# Edits to a minibinder against a plant alpha/beta hydrolase

The starting design was a 69-residue minibinder for an alpha/beta hydrolase fold-3 domain-containing protein from flowering plants (Mesangiospermae).

Target: MMMAGLPSSGPSQPWLRSGKEAKLRLFLSGDSSGGNIAHHVAVRAVESGIHVSGNILLNPLFGGNRRTESELRLDGKYFVSLQDRDWYWRAFLPEGADRDHPACNPFGSNGVKLDGLPFPKTLLVVASLDLTQDWQLAYEEGLRHAGHEVKLLYREQATIGFYFLPNTHHYHEVMEEIRSFVRSGL

Starting design: DDDDAAVGVVLVLPINDDDDELIDRAFREYLSASFSFSLAAQAVKDNTDDVKEFRERFSTPPVIVVRSS

Backbone model:
């Protein structure tokens, strides 16, 4: 099952219902590779004229051609190595592509320009012990430079996947921020 | 591949609907499914260096859609 509200979606789209109904709000979310996908789905939705009220990205998987400070410092230390990440990108990207490809690096040299587009506000969750964090912070900066609202939730002493433990302070704090983010979205 | 695996979640909510319990349950369900997806992907990676097989098995991951009723 894919996203509701996409252009090729069936009759459940908000504008199709008979009689006047409450307008619907659409929020996309994913963690790691799912966060990467949520970004690109939001771009496609905007290109197709579909309104997205918000994008909620949990430690989204992005990268680029250079090695960042966080990648070098954290390689192999908290469940993930650069070897694992490099393998993933080789599997995910088209043959012959490098890590500057837009699927990996949305704000790289070949990325889609988002300036002036109605791109949704974004809640971006970053863990301080995630080796990918510098690419996630570059993503935040890219959205801000394109004129789009981003709320950064930087979690000190958290690893990637901290939200898999639902009875922790980290989990509860992130869920409160998600609820607040959804409440404020139109 | 796994029955409970998912890579993303979509919330479809009415304007002015502050259903925190729905949001909490949606993310608990999604995060459980995302953990399952991650375990399945790691198991395939651990048993093959063939990026084509990995790409074929994980190229169209499922997404959870949550609507308020």
């Amino acid at each position: 099952m894919m996203m509701a509200g996409l252009p090729s979606s069936g009759p459940s789209q908000p504008w199709l219902r008979s009689g006047k109904e409450a307008k619907l709000r659409l929020f996309l979310s994913g963690d790691s590779s799912g966060g990467n996908i949520a970004h690109h789905v939001a771009v496609r939705a905007v290109e197709s004229g579909i309104h997205v009220s918000g994008n909620i990205l949990l430690n989204p998987l992005f990268g680029g051609n250079r090695r960042t400070e966080s990648e070098l410092r954290l390689d192999g230390k908290y469940f993930v190595s650069l070897q694992d990440r490099d393998w993933y990108w080789r599997a995910f990207l088209p043959e012959g592509a490098d890590r500057d490809h837009p699927a990996c690096n949305p704000f790289g040299s070949n990325g889609v320009k988002l300036d002036g587009l109605p791109f949704p506000k974004t809640l971006l969750v970053v863990a301080s012990l995630d080796l990918t964090q510098d690419w996630q912070l570059a993503y935040e900066e890219g959205l801000r430079h394109a004129g789009h609202e981003v709320k950064l939730l930087y979690r000190e002493q958290a690893t990637i996947g901290f939200y898999f433990l639902p009875n922790t302070h980290h989990y509860h704090e992130v869920m409160e921020e998600i609820r607040s983010f959804v409440r404020s979205g139109l | 591949d796994d029955d409970d695996a998912a890579v993303g979640v979509v919330l479809v909510l009415p304007i002015n609907d502050d259903d925190d319990e729905l949001i909490d349950r949606a993310f608990r369900e999604y995060l459980s499914a995302s953990f399952s997806f991650s375990l399945a992907a790691q198991a395939v990676k651990d048993n093959t260096d063939d990026v084509k097989e990995f790409r074929e098995r994980f190229s169209t991951p499922p997404v959870i859609v949550v609507r308020s009723s």

The binder's first strand paired backbone to backbone with target K23, R25, F27 and S29. Its first helix lay across target F164, M175 and I178, with salt bridges to R179 and R183, and its second helix covered target W87 and A91.

All structures and outcomes here were computed, with binding judged by scoring predicted interfaces and nothing measured. Each step edited the reference, the best design so far. Edited positions belong to the binder.

## Step 1: N16->D/F27->V

N16->D/F27->V scored far below the reference, and the variant could not be placed reliably. Binder N16 had no steady contact, whereas F27 had rested against target S29, M175 and I178. Valine may have been too small for that largely nonpolar patch, though neither edit was tried alone.

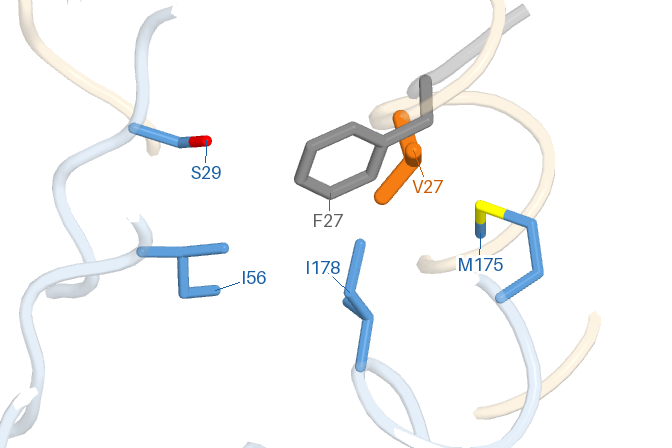
F27->V is overlaid on the earlier pose near target S29, I56, M175 and I178, with the old side chain gray, the new one orange and the target residues blue. These views use one predicted model apiece and draw its polar contacts as dashes; the text goes by what most predictions agree on, which may be fewer bonds.

## Step 2: F27->H/V51->E

F27->H/V51->E was far inferior by the score, again with no dependable pose. Histidine is more polar than the phenylalanine it replaced, and glutamate put a charge where valine had met target W87, R90 and A91. Either could have spoiled a hydrophobic contact.

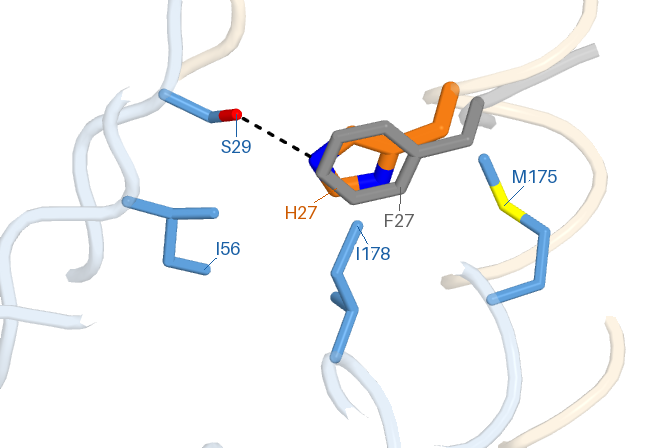
F27->H is shown with target S29, I56, M175 and I178.

## Step 3: A5->Q/D17->E/Y30->F

A5->Q/D17->E/Y30->F was expected to enhance affinity and became the reference. Binder F30 stayed against target G30 but lost the tyrosine's hydrogen bonds to D31, while binder V7 gained a backbone bond to that aspartate. Binder E17 gave up a backbone bond to target R25, and position 5 still had no steady partner. The hydroxyl appeared dispensable, but the gain could not be assigned to one edit.

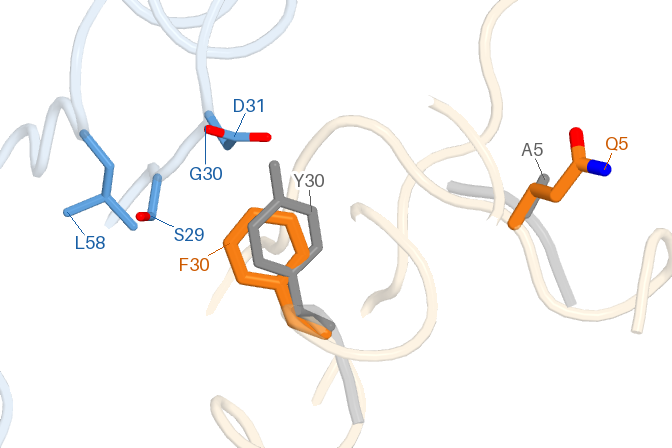
Y30->F and A5->Q are shown with target S29, G30, D31 and L58.

## Step 4: D18->N

D18->N was superior by the score and was carried forward. The aspartate had only grazed target R183, and the neutral asparagine settled against it. Closer contact may have helped, although it does not fully explain why removing a negative charge beside an arginine was favored.

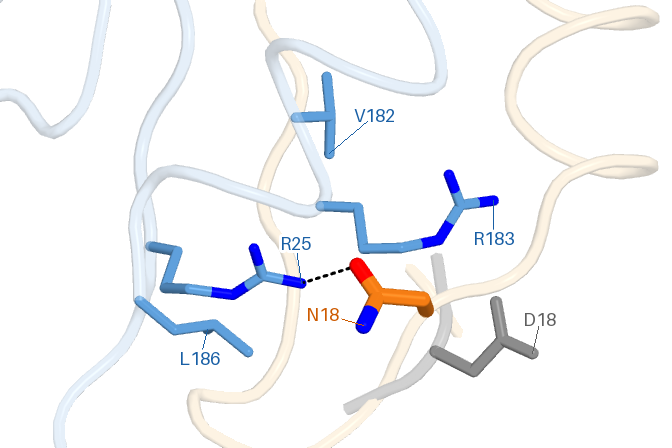
D18->N is shown with target R25, V182, R183 and L186.

## Step 5: P14->L/L31->F

P14->L/L31->F scored above the reference and replaced it. Binder P14 had made a backbone hydrogen bond to target R25, whereas L14 lay against target L26. Leucine also supplies the backbone NH that proline lacks, which generally suits a strand. At binder position 31, the larger ring kept target Y163 and exchanged F164 for L58 and Y171, a fitting hydrophobic setting.

The pose shifted too. The strand pairing slid by two residues, so that binder V9, L11, L13 and I15 faced target D31, S29, F27 and R25, and binder D4 formed a salt bridge with target R85. Either edit could have driven this rearrangement.

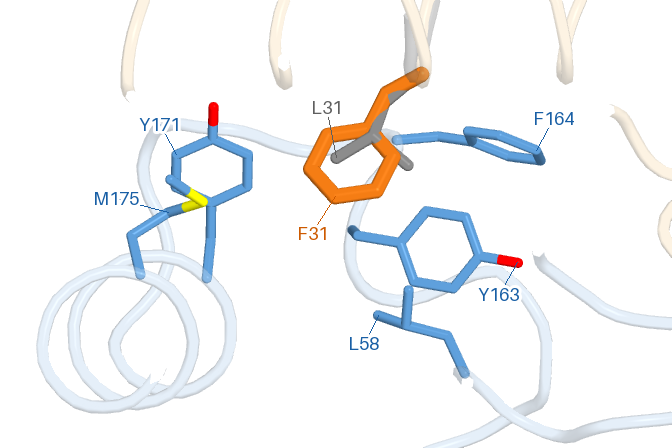
L31->F is shown with target L58, Y163, F164, Y171 and M175.

## Step 6: N16->R/F35->L/K45->Y

N16->R/F35->L/K45->Y was predicted to be harmless but no better, so the reference stayed. Binder R16 leaned on target L24, and L35 preserved the contact with target F164. Binder Y45 traded the lysine's salt bridge to target D84 for a hydrogen bond and still touched W87. These similar contacts may explain the tolerance.

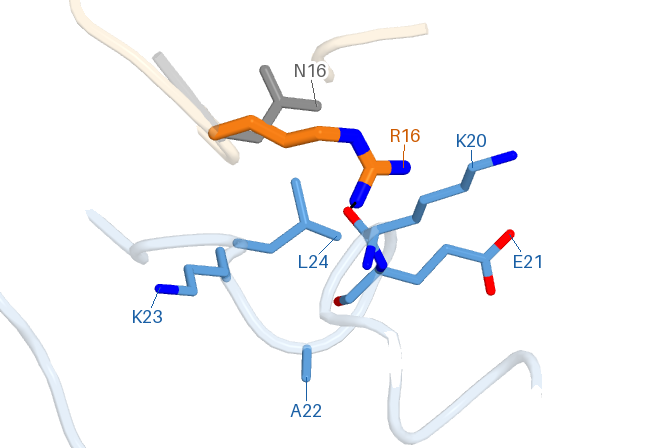
N16->R is shown with target K20, E21, A22, K23 and L24.

## Step 7: A6->K/L14->F/S34->N

A6->K/L14->F/S34->N was expected to reduce affinity sharply. Binder A6 had nestled against target Y88, its backbone bonded to S32 and S33. Lysine held none of these contacts, and binder D4 lost target R85. Binder F14 still met target L26, while N34 lost the serine's hydrogen bond to target D31. Longer side chains may not have fitted at positions 6 or 34.

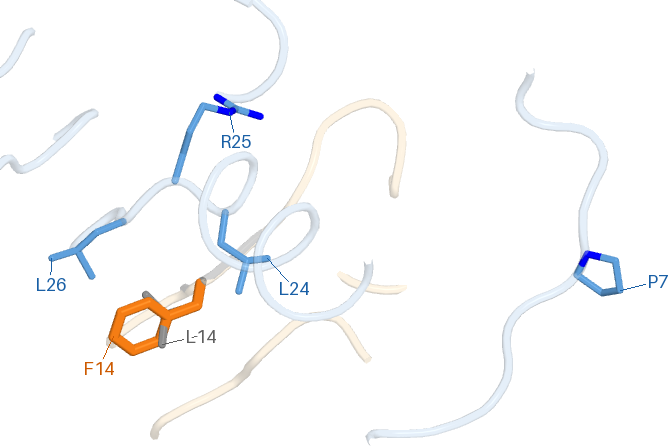
L14->F is shown with target P7, L24, R25 and L26.

## Step 8: N16->R

N16->R alone scored level with the reference and was not kept. The asparagine had brushed target A22, K23 and L24, whereas arginine touched A22 and L24 and hydrogen-bonded to the A22 backbone. Binder D4 lost its backbone bond to target R85. The added contacts at the strand's end brought no net predicted gain.

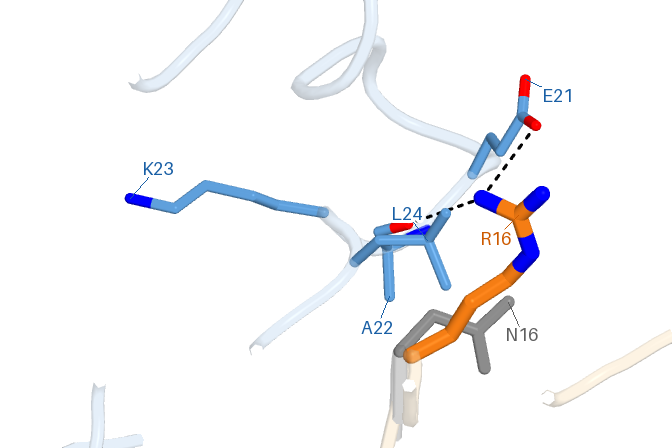
N16->R is shown with target E21, A22, K23 and L24.

## Step 9: L11->P/S34->Q/R67->Q

L11->P/S34->Q/R67->Q was predicted to be very harmful. Binder L11 had paired with the backbone of target S29, but proline, which cannot donate a backbone hydrogen bond, made no steady contact. Binder Q34 touched target D31 without the serine's hydrogen bond, and Q67 added target L26 to its contact with L24. The pose moved and binder D4 lost target R85. Broken strand pairing was a plausible cause, though not an isolated one.

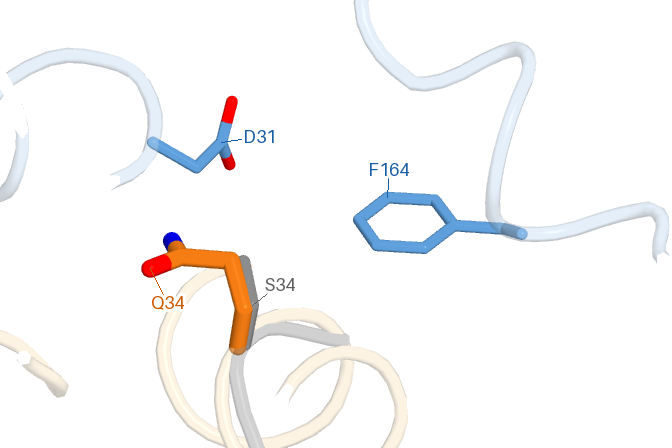
S34->Q is shown with target D31 and F164.

## Step 10: I15->A/N16->R

I15->A/N16->R left the score about unchanged and was not adopted. Binder A15 lost the isoleucine's contacts with target F27 and V182 but kept its backbone bond to R25, while R16 sat as in step 8. The backbone at position 15 therefore seemed to matter more than its side chain.

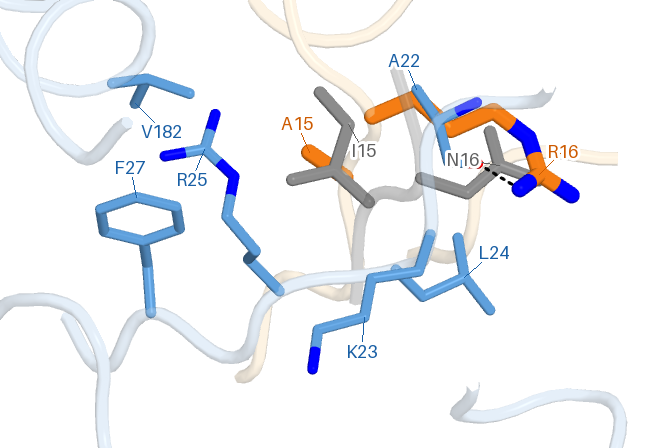
I15->A and N16->R are shown with target A22, K23, L24, R25, F27 and V182.

## Step 11: D4->V

D4->V was inferior by the score. Despite lying near the like charge of target D84, the aspartate had formed a salt bridge with R85 and a hydrogen bond with Y88. Valine, whose side chain can make neither, moved to target P94 and A103, and binder Q5 lost target S32, I160 and F164. The aspartate probably anchored the N-terminal loop.

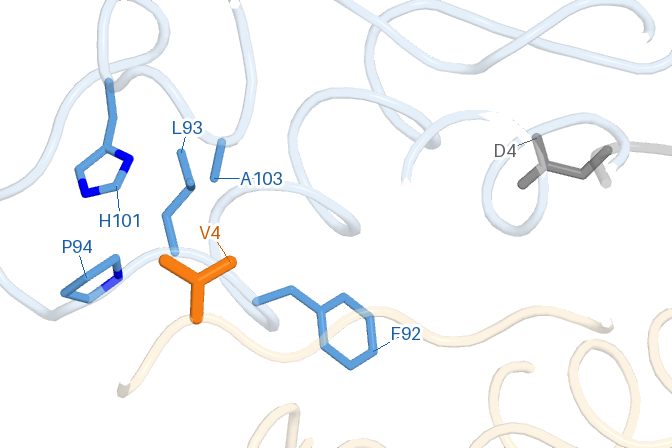
D4->V is shown near target F92, L93, P94, H101 and A103, with the old binder overlaid on the new pose.

## Step 12: V10->G/D20->S/D24->W

V10->G/D20->S/D24->W scored below the reference. Binder V10 had fitted against target G34 and I37, whereas glycine only skimmed the surface. Binder S20 and W24 gave up salt bridges to target R183 and R179, respectively. The tryptophan spread over target M175, E176 and R179, but this apparently did not offset the combined losses.

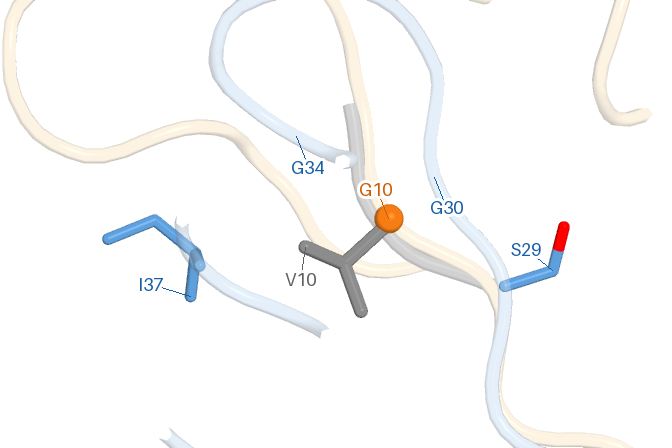
V10->G is shown with target S29, G30, G34 and I37.

## Step 13: V51->I

V51->I was predicted to be neutral, leaving the reference in place. Both residues touched target W87, R90 and A91, suggesting that this patch had room for an extra carbon but gained little from it.

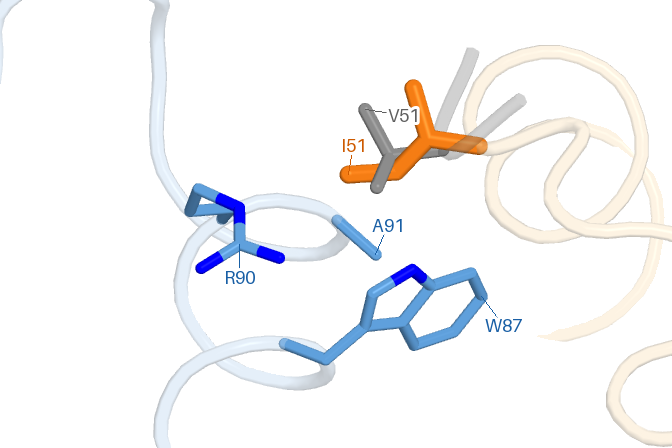
V51->I is shown with target W87, R90 and A91.

## Step 14: V9->F/I23->S/F30->I

V9->F/I23->S/F30->I scored far below the reference, and its placement was uncertain. Binder V9 had bonded through its backbone to target D31, I23 had lain against target R179 and V182, and F30 had covered target S29, G30, D31 and L58. Crowding at position 9, lost hydrophobic surface at 23 or the missing flat ring at 30 could each have contributed.

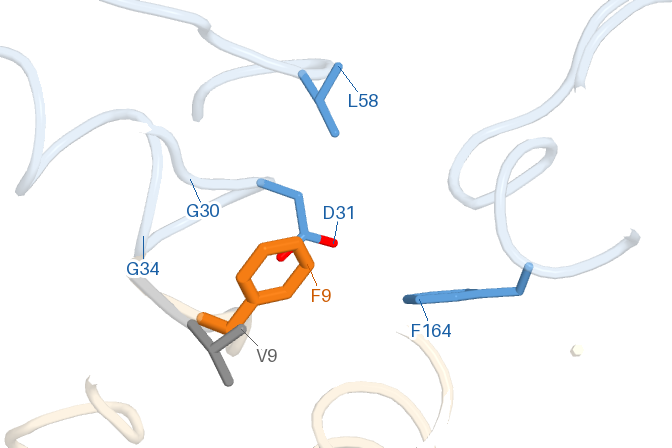
V9->F is shown with target G30, D31, G34, L58 and F164.

## Step 15: D4->V/N16->R

D4->V/N16->R was expected to reduce affinity. Binder V4 found no steady partner, Q5 lost target I160 and F164, and A6 lost its backbone bond to target S33. Binder R16 again met target A22 and L24. Since N16->R alone had been neutral, the decline most likely came from losing the aspartate.

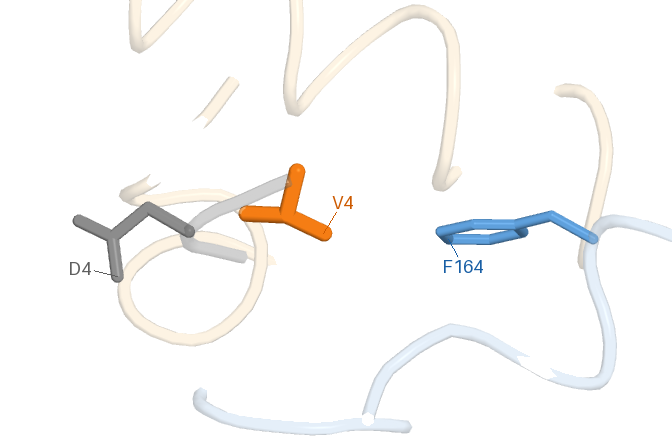
D4->V is shown near target F164, with the old binder overlaid on the new pose.

## The resulting design

The best design came from step 5 and carried A5->Q/P14->L/D17->E/D18->N/Y30->F/L31->F. It scored far above the start, with a confidently predicted interface.

Final design: DDDDQAVGVVLVLLINENDDELIDRAFREFFSASFSFSLAAQAVKDNTDDVKEFRERFSTPPVIVVRSS

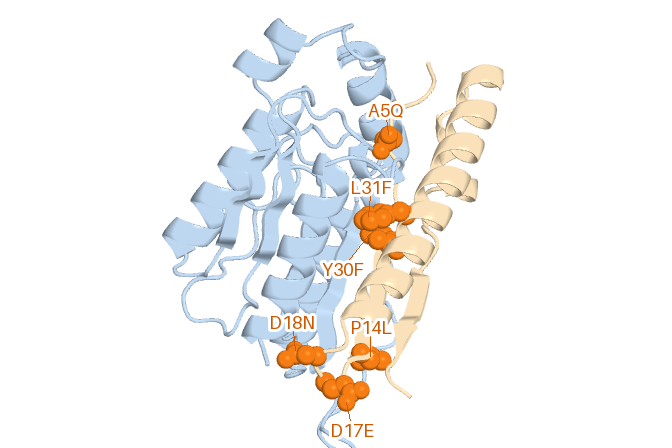
The whole final complex is shown with the target pale blue, the binder pale orange and the side chains that differ from the start as orange spheres.

## What the target wants from a binder

The predictions favored a binder strand paired through positions 9, 11, 13 and 15 with the target stretch from D31 to R25. Beside it, aromatic rings at binder positions 27, 30 and 31 covered the surface around target I56, L58, Y163, Y171 and M175. Nonpolar residues at binder positions 10, 23 and 51 met target I37, V182 and W87, respectively.

Among polar residues, single edits supported aspartate at binder position 4, facing target R85 and Y88, and asparagine at 18. Evidence from combined edits also favored keeping binder D20 and D24 opposite target R183 and R179, and the small A6 and S34. Binder positions 15, 16, 35, 45 and 51 tolerated A, R, L, Y and I, respectively.

The clearest edit to avoid was D4->V. The predictions also argued against proline at position 11, bulk at 6 or 9, smaller or more polar residues at 10, 23 or 27, isoleucine at 30 and glutamate at 51, although these were seen only alongside other edits.